# Fitting a minibinder to the toxin RelE

An arginine reaches out from a loop of RelE, offering a charged tip for salt bridges and a long stem for nonpolar contact. Our target, from Bacteroidota, is the mRNA-degrading endonuclease of the RelBE toxin-antitoxin system.

Target sequence: MKVDFLAKFDKDVDNILDKSILEDIADVIETVELAENITELKNIKKLVGFKNAYRIKIGKYRIGFFFENQTVEFARVVHRKDIYKIFP

Starting minibinder, 93 residues: GYSPAETKRIRKQQAAQIKVFVKEWFKENGIDVEVSSATEEKIDSQVATEGDLNLEFTDSKGNIWEMQFDIDLEGPVVYISKNGEFVEVVYLN

Backbone model:
Amino acid sequence: MKVDFLAKFDKDVDNILDKSILEDIADVIETVELAENITELKNIKKLVGFKNAYRIKIGKYRIGFFFENQTVEFARVVHRKDIYKIFP
Amino acid sequence: GYSPAETKRIRKQQAAQIKVFVKEWFKENGIDVEVSSATEEKIDSQVATEGDLNLEFTDSKGNIWEMQFDIDLEGPVVYISKNGEFVEVVYLN
Repeated sequence: MKVDFLAKFDKDVDNILDKSILEDIADVIETVELAENITELKNIKKLVGFKNAYRIKIGKYRIGFFFENQTVEFARVVHRKDIYKIFP
Repeated sequence: GYSPAETKRIRKQQAAQIKVFVKEWFKENGIDVEVSSATEEKIDSQVATEGDLNLEFTDSKGNIWEMQFDIDLEGPVVYISKNGEFVEVVYLN
């Protein structure tokens, strides 16, 4: 699938110091690039109440993304305590 | 981290906390919903295994309520919608 990144996602990544989380984020991005459908993604959930908003779990972190027209737009990656306040 | 025994205790506490929260949230918002014993068993089993906990309820007016829980040892978070529209996020500390 096509992959895009919001500026806030890049800033969120810059704030992460844990190398294992950074490696897991990179693995998720690669998996999304290789996948044909979001149903192939692990630990994914569609957020009820919003059009095309999804989250992926990575340890205590959450990736928020939008999905439309075979394109995944990575929006945020923050600790689970914060993601639901700022995403979508 | 937590030991296996501490983890089990925390998960049992969280399951009880979630059951109380669901009942009180509907009651305090004046929403007529029955929380069945099957729903309580689902809460117990999914929290114990850190599985996905997604609950759906229909009120007496026919509205569909969804509660999506993010289960974690640091405390559950619930994302609530009514008829597919976002209502609220609650942190159960």

That arginine is RelE's R80, and it begins paired with the binder's D70 and D72. Elsewhere, the binder's strands lie against a nonpolar patch formed by the target's L47, V48 and F50. Every structure and outcome here is computed, with nothing measured at the bench. Each step starts from the best design so far and is compared with it.

## Step 1: G51D

G51D leaves predicted binding about the same. The binder's loop glycine has no lasting contact with RelE, whereas the aspartate makes a backbone hydrogen bond to the target's K57. The binder's D52 also gains a salt bridge to K57, but its E74 lets go of RelE's K60, so the changes may cancel. The starting design stays.

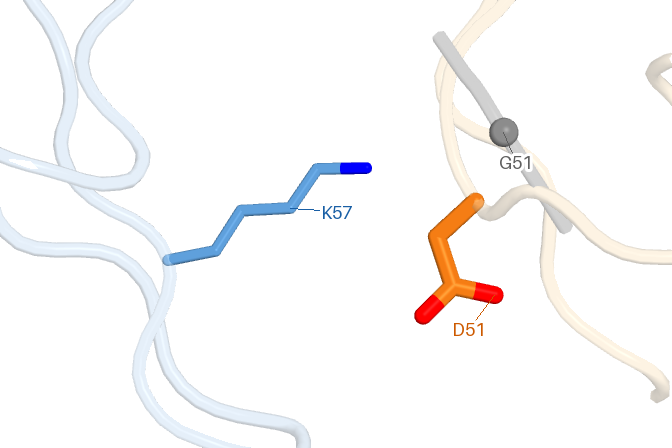
G51D beside the target's K57, with the old binder laid onto the new pose, the old residue in gray, the new in orange and the target's in blue. Each close-up shows one of several predicted models, with close polar atoms joined by dashes; some don't hold up in repeat predictions, and the text doesn't count them.

## Step 2: D70E

Lengthening an acid in the binder's second strand with D70E makes little difference to predicted stability. Aspartate engages the target's R62, R80 and Y84, while glutamate pairs with R55 and R62 and rests against K57. This area may have enough positive partners to suit either length. D70 is retained.

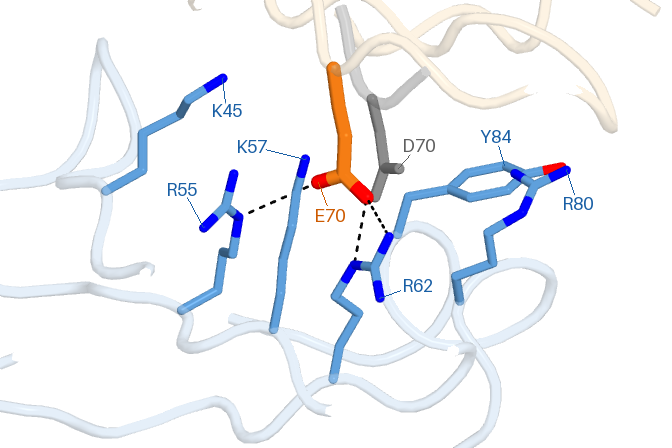
D70E among the target's R55, K57, R62, R80 and Y84.

## Step 3: D52A

D52A, in the first strand, is predicted to destabilize the complex and is dropped. The aspartate only grazes RelE's K45, R55 and K57, and the alanine variant cannot be placed reliably, so contacts do not explain the loss. Attraction to those positive residues may matter even at a distance.

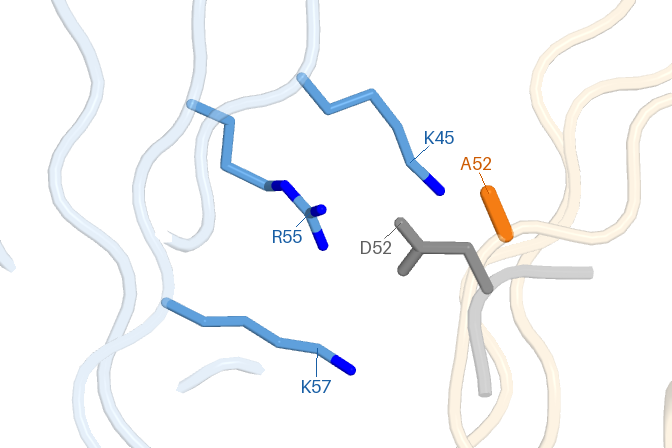
D52A near the target's K45, R55 and K57.

## Step 4: N54R/S81N

The double swap N54R/S81N gives a poorer predicted binder, and neither change is kept. Originally, N54 in the binder's first strand hydrogen bonds to the target's K45, and S81 in its third strand sits against the target's V48. The variant's pose is uncertain. Arginine could repel the lysine, or asparagine could crowd the valine, but this step cannot separate them.

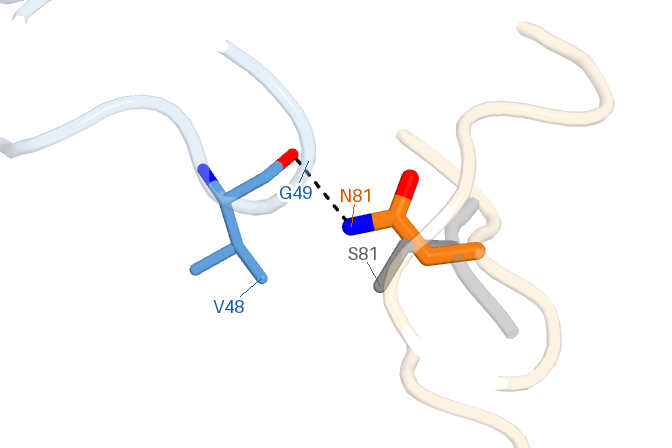
S81N beside the target's V48 and G49.

## Step 5: D52N

With D52N, the complex is predicted to be less stable, so the aspartate stays. No dependable pose shows what becomes of its glancing contacts with the target's K45, R55 and K57. Asparagine preserves aspartate's size but, like alanine, is neutral, which suggests that the charge is what counts.

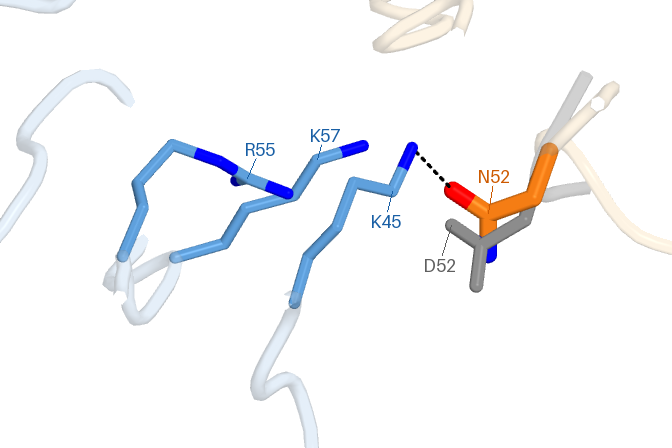
D52N near the target's K45, R55 and K57.

## Step 6: F86V/Y91N

Removing two aromatic rings from the fourth strand with F86V/Y91N is predicted to destabilize the complex. The binder's F86 normally lies against RelE's F50, while its Y91 leans on RelE's K81 and K85 and hydrogen bonds to the K81 backbone. Smaller side chains plausibly cover less surface, although the variant has no trustworthy pose and either swap could be responsible. Both rings stay.

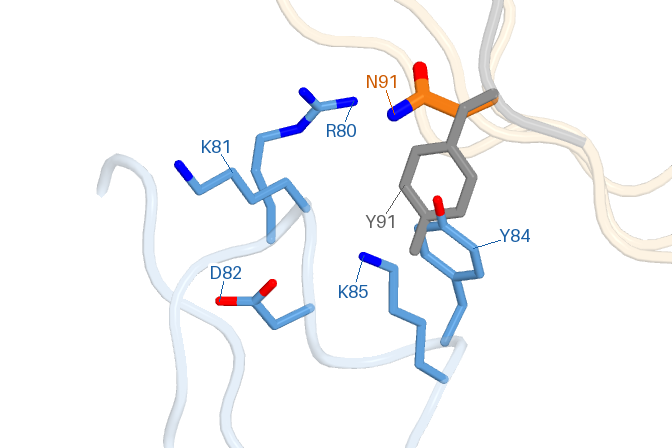
Y91N with the target's K81, Y84 and K85.

## Step 7: F86Q/V89Y

F86Q/V89Y, on the same strand, is a poorer predicted binder and is set aside. Glutamine replaces the ring that meets the target's F50, and a bulky tyrosine replaces a valine that skims the target's Y84. The new arrangement is unclear, leaving both lost packing and crowding as possible causes.

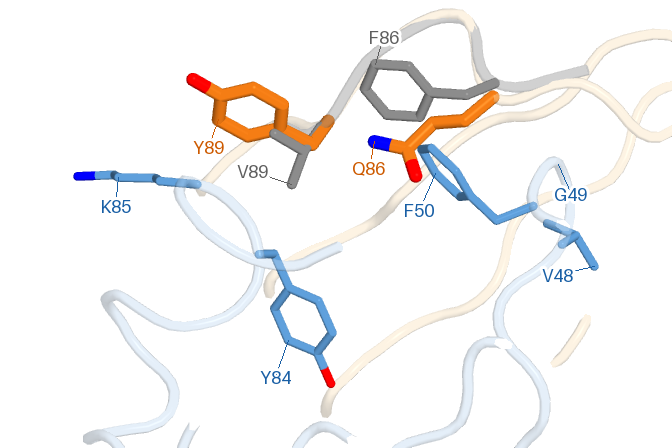
F86Q/V89Y laid onto the earlier design's pose, near the target's F50 and Y84.

## Step 8: Q68F/Y91L

Predicted binding holds roughly level with Q68F/Y91L. In the second strand, phenylalanine gives up glutamine's hydrogen bonds to the backbone of RelE's K46 and V48, but extends its packing to L47. Leucine loses the tyrosine's hold on the target's K81 and K85 and only brushes R80 and Y84. Salt bridges also shift, so gains may be masking losses. Neither swap is adopted.

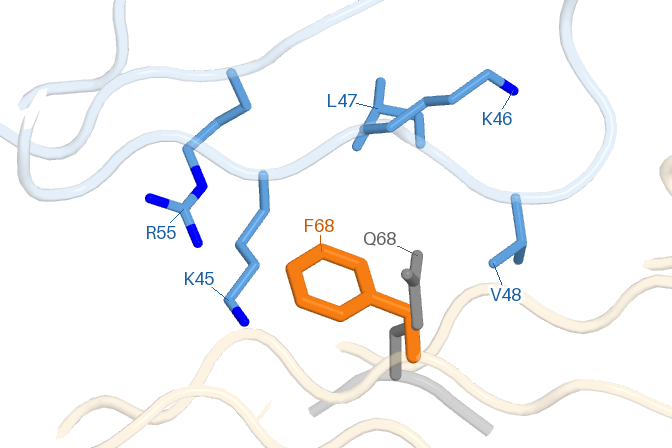
Q68F against the target's K45, K46, L47 and V48.

## Step 9: V77I

V77I is predicted to stabilize the complex and becomes the best design so far. Valine, in the binder's third strand, hardly reaches the target's R80 and Y84. Isoleucine is one carbon larger and settles against R80, probably filling a small gap beside the arginine's stem.

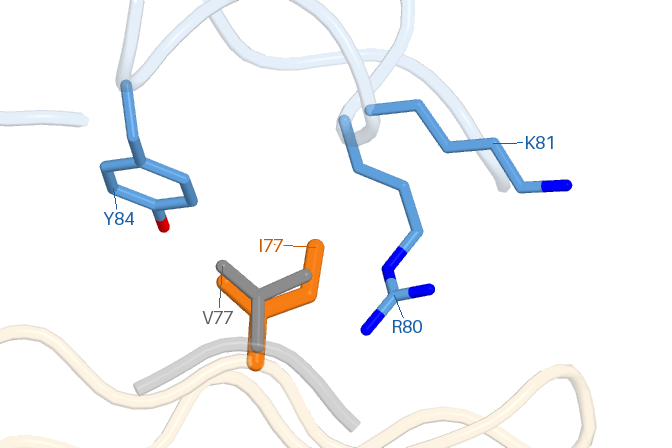
V77I beside the target's R80, K81 and Y84.

## Step 10: Y79L

Y79L, further along that strand, yields a far better predicted binder and is carried forward with V77I. Tyrosine touches the target's V48, F50 and Y84, whereas leucine nestles against L47 and Y84.

The binder's D52 and D70 gain salt bridges to RelE's K57, and its F86 forms a hydrogen bond with RelE's G49, backbone to backbone, although hydrogen bonds to the target's K45 disappear. The smaller side chain may let the whole sheet seat more snugly.

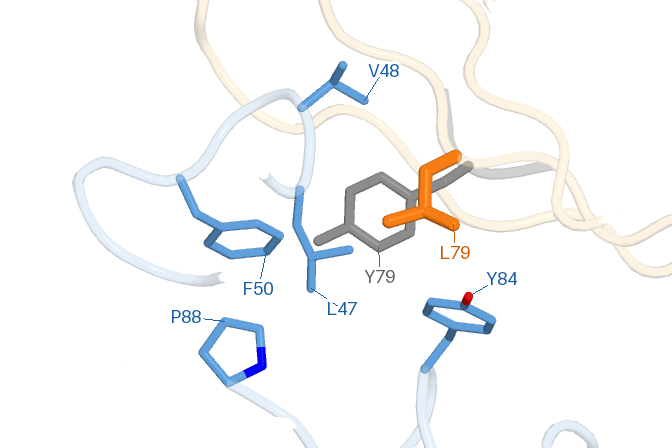
Y79L among the target's L47, V48, F50 and Y84.

## Step 11: E50D

E50D has no clear effect on predicted stability and is not kept. Neither acid makes a persistent contact from this binder loop, which may be why length matters little. The binder's D52 picks up a salt bridge to the target's K45 without evident benefit.

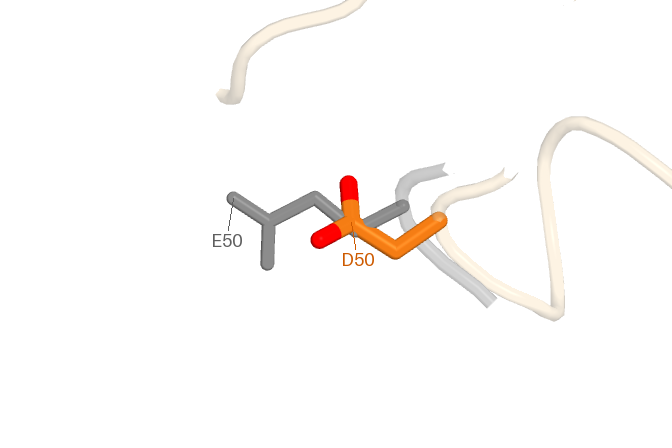
E50D on the binder, with no target residue close enough to draw.

## Step 12: V89W

V89W makes a poorer predicted binder, so valine remains. Where valine lightly touches RelE's Y84, tryptophan presses against both L47 and Y84. However, the binder's L79 loses contact with Y84, and its F86 loses the backbone bond to the target's G49. The large ring seems to win its contacts at its neighbors' expense.

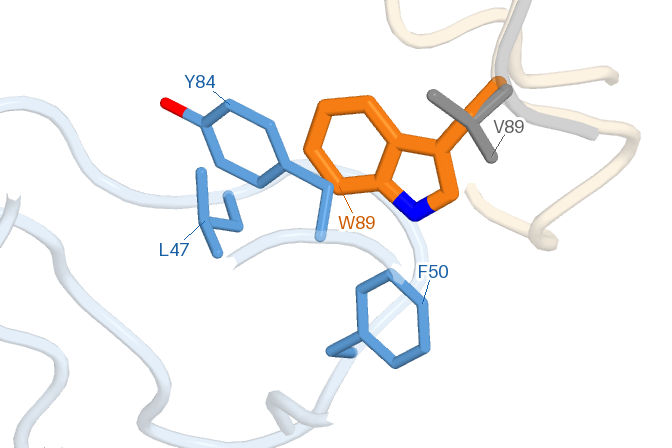
V89W near the target's L47, F50 and Y84.

## Step 13: S81E

S81E is predicted to destabilize the complex severely and is discarded. Glutamate keeps serine's contact with the target's V48 and adds a hydrogen bond to the backbone of G49. Meanwhile, the binder's F86 loses its own bond to G49, and its L79 comes away from RelE's L47. A long, charged side chain may disturb the close fit along this loop.

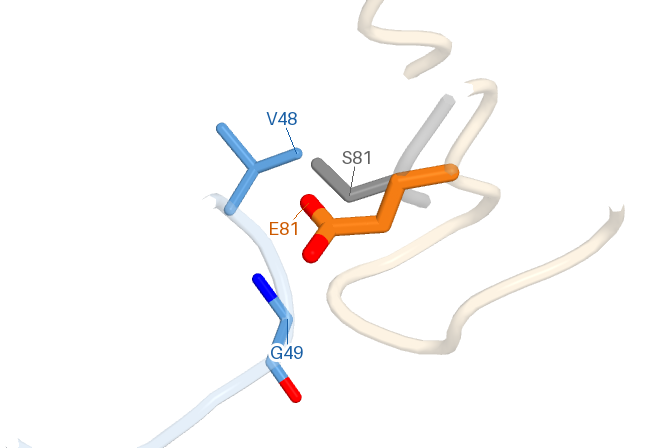
S81E beside the target's V48 and G49.

## Step 14: G51D/S81A

Together, G51D/S81A produce a better predicted binder, and both swaps join the best design so far. In place of an unengaged glycine, D51 lies against the target's K57, with a salt bridge and a backbone hydrogen bond. Alanine preserves serine's contact with the target's V48 while shedding a polar hydroxyl. G51D alone is neutral in step 1, but that design differs and S81A is never tested alone, so the credit belongs to the pair.

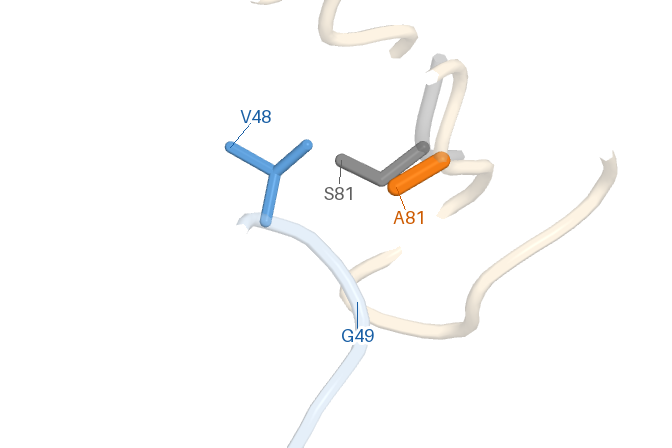
S81A beside the target's V48 and G49.

## Step 15: E66Y

Predicted stability falls with E66Y, in the second strand, and glutamate stays. Both side chains rest on the target's V48, so the local contacts offer little explanation. The binder's V89, by now packed against RelE's Y84, loses that contact, perhaps reflecting a shift of the sheet.

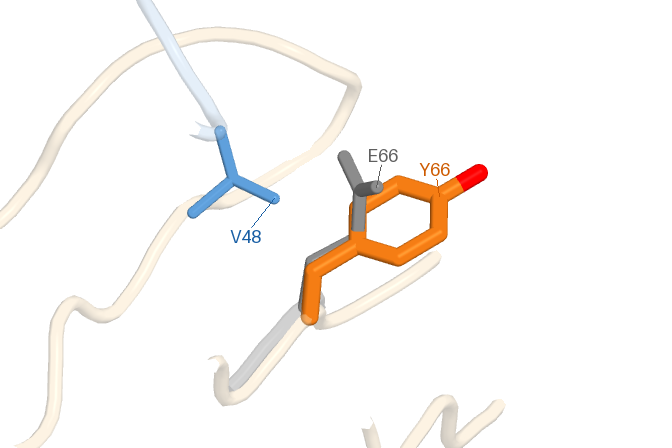
E66Y next to the target's V48.

## Step 16: I77D

I77D is a far poorer predicted binder, and isoleucine is retained. The isoleucine lies against RelE's R80 and Y84. Aspartate still touches Y84 and forms a salt bridge with R80, but the binder's D70 loses its salt bridge to R80 and its hydrogen bonds to both residues. The new acid appears to compete with an existing one while removing useful nonpolar packing.

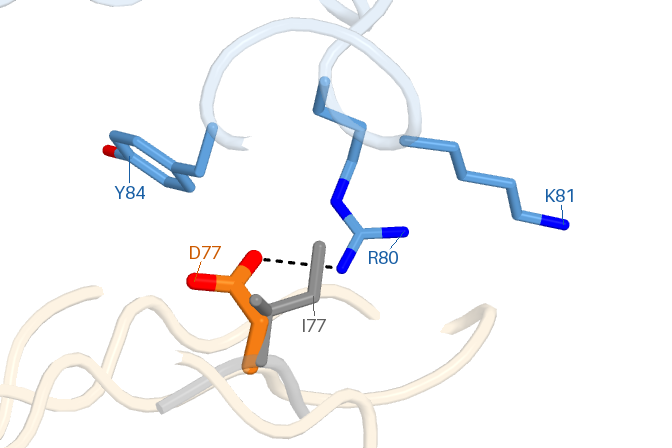
I77D beside the target's R80, K81 and Y84.

## The resulting design

The overall best design is G51D/V77I/Y79L/S81A, a far better predicted binder than the start, with a confidently modelled interface.

Final sequence: GYSPAETKRIRKQQAAQIKVFVKEWFKENGIDVEVSSATEEKIDSQVATEDDLNLEFTDSKGNIWEMQFDIDLEGPIVLIAKNGEFVEVVYLN

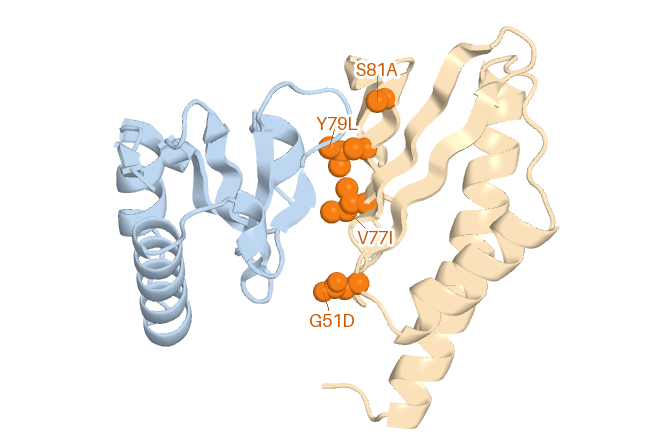
The whole final complex, with the target pale blue, the binder pale orange and the side chains of G51D/V77I/Y79L/S81A as orange spheres.

## What RelE wants from a binder

The predictions favor acids facing RelE's lysines and arginines. The binder's D51, D52 and D70 gather around the target's K57, with D70 also reaching R62, R80 and Y84. The binder's D72 and E74 meet the target's K60 and R80. Charge seems especially important at binder position 52, where both neutral replacements fare worse.

Along the binder's third strand, the predictions favor modest nonpolar side chains: isoleucine at 77 against the target's R80 and Y84, leucine at 79 against L47 and Y84, and something small at 81 against V48. The binder's Q68 and F86 hydrogen bond to the backbone of RelE around V48. Its F86 and Y91 rings cover the target's F50, K81 and K85, although neither ring is tested alone.

The changes to avoid, by these predictions, are acids at binder positions 77 and 81 and large aromatics at 66 and 89. A new contact can cost more than it brings when it displaces those around it.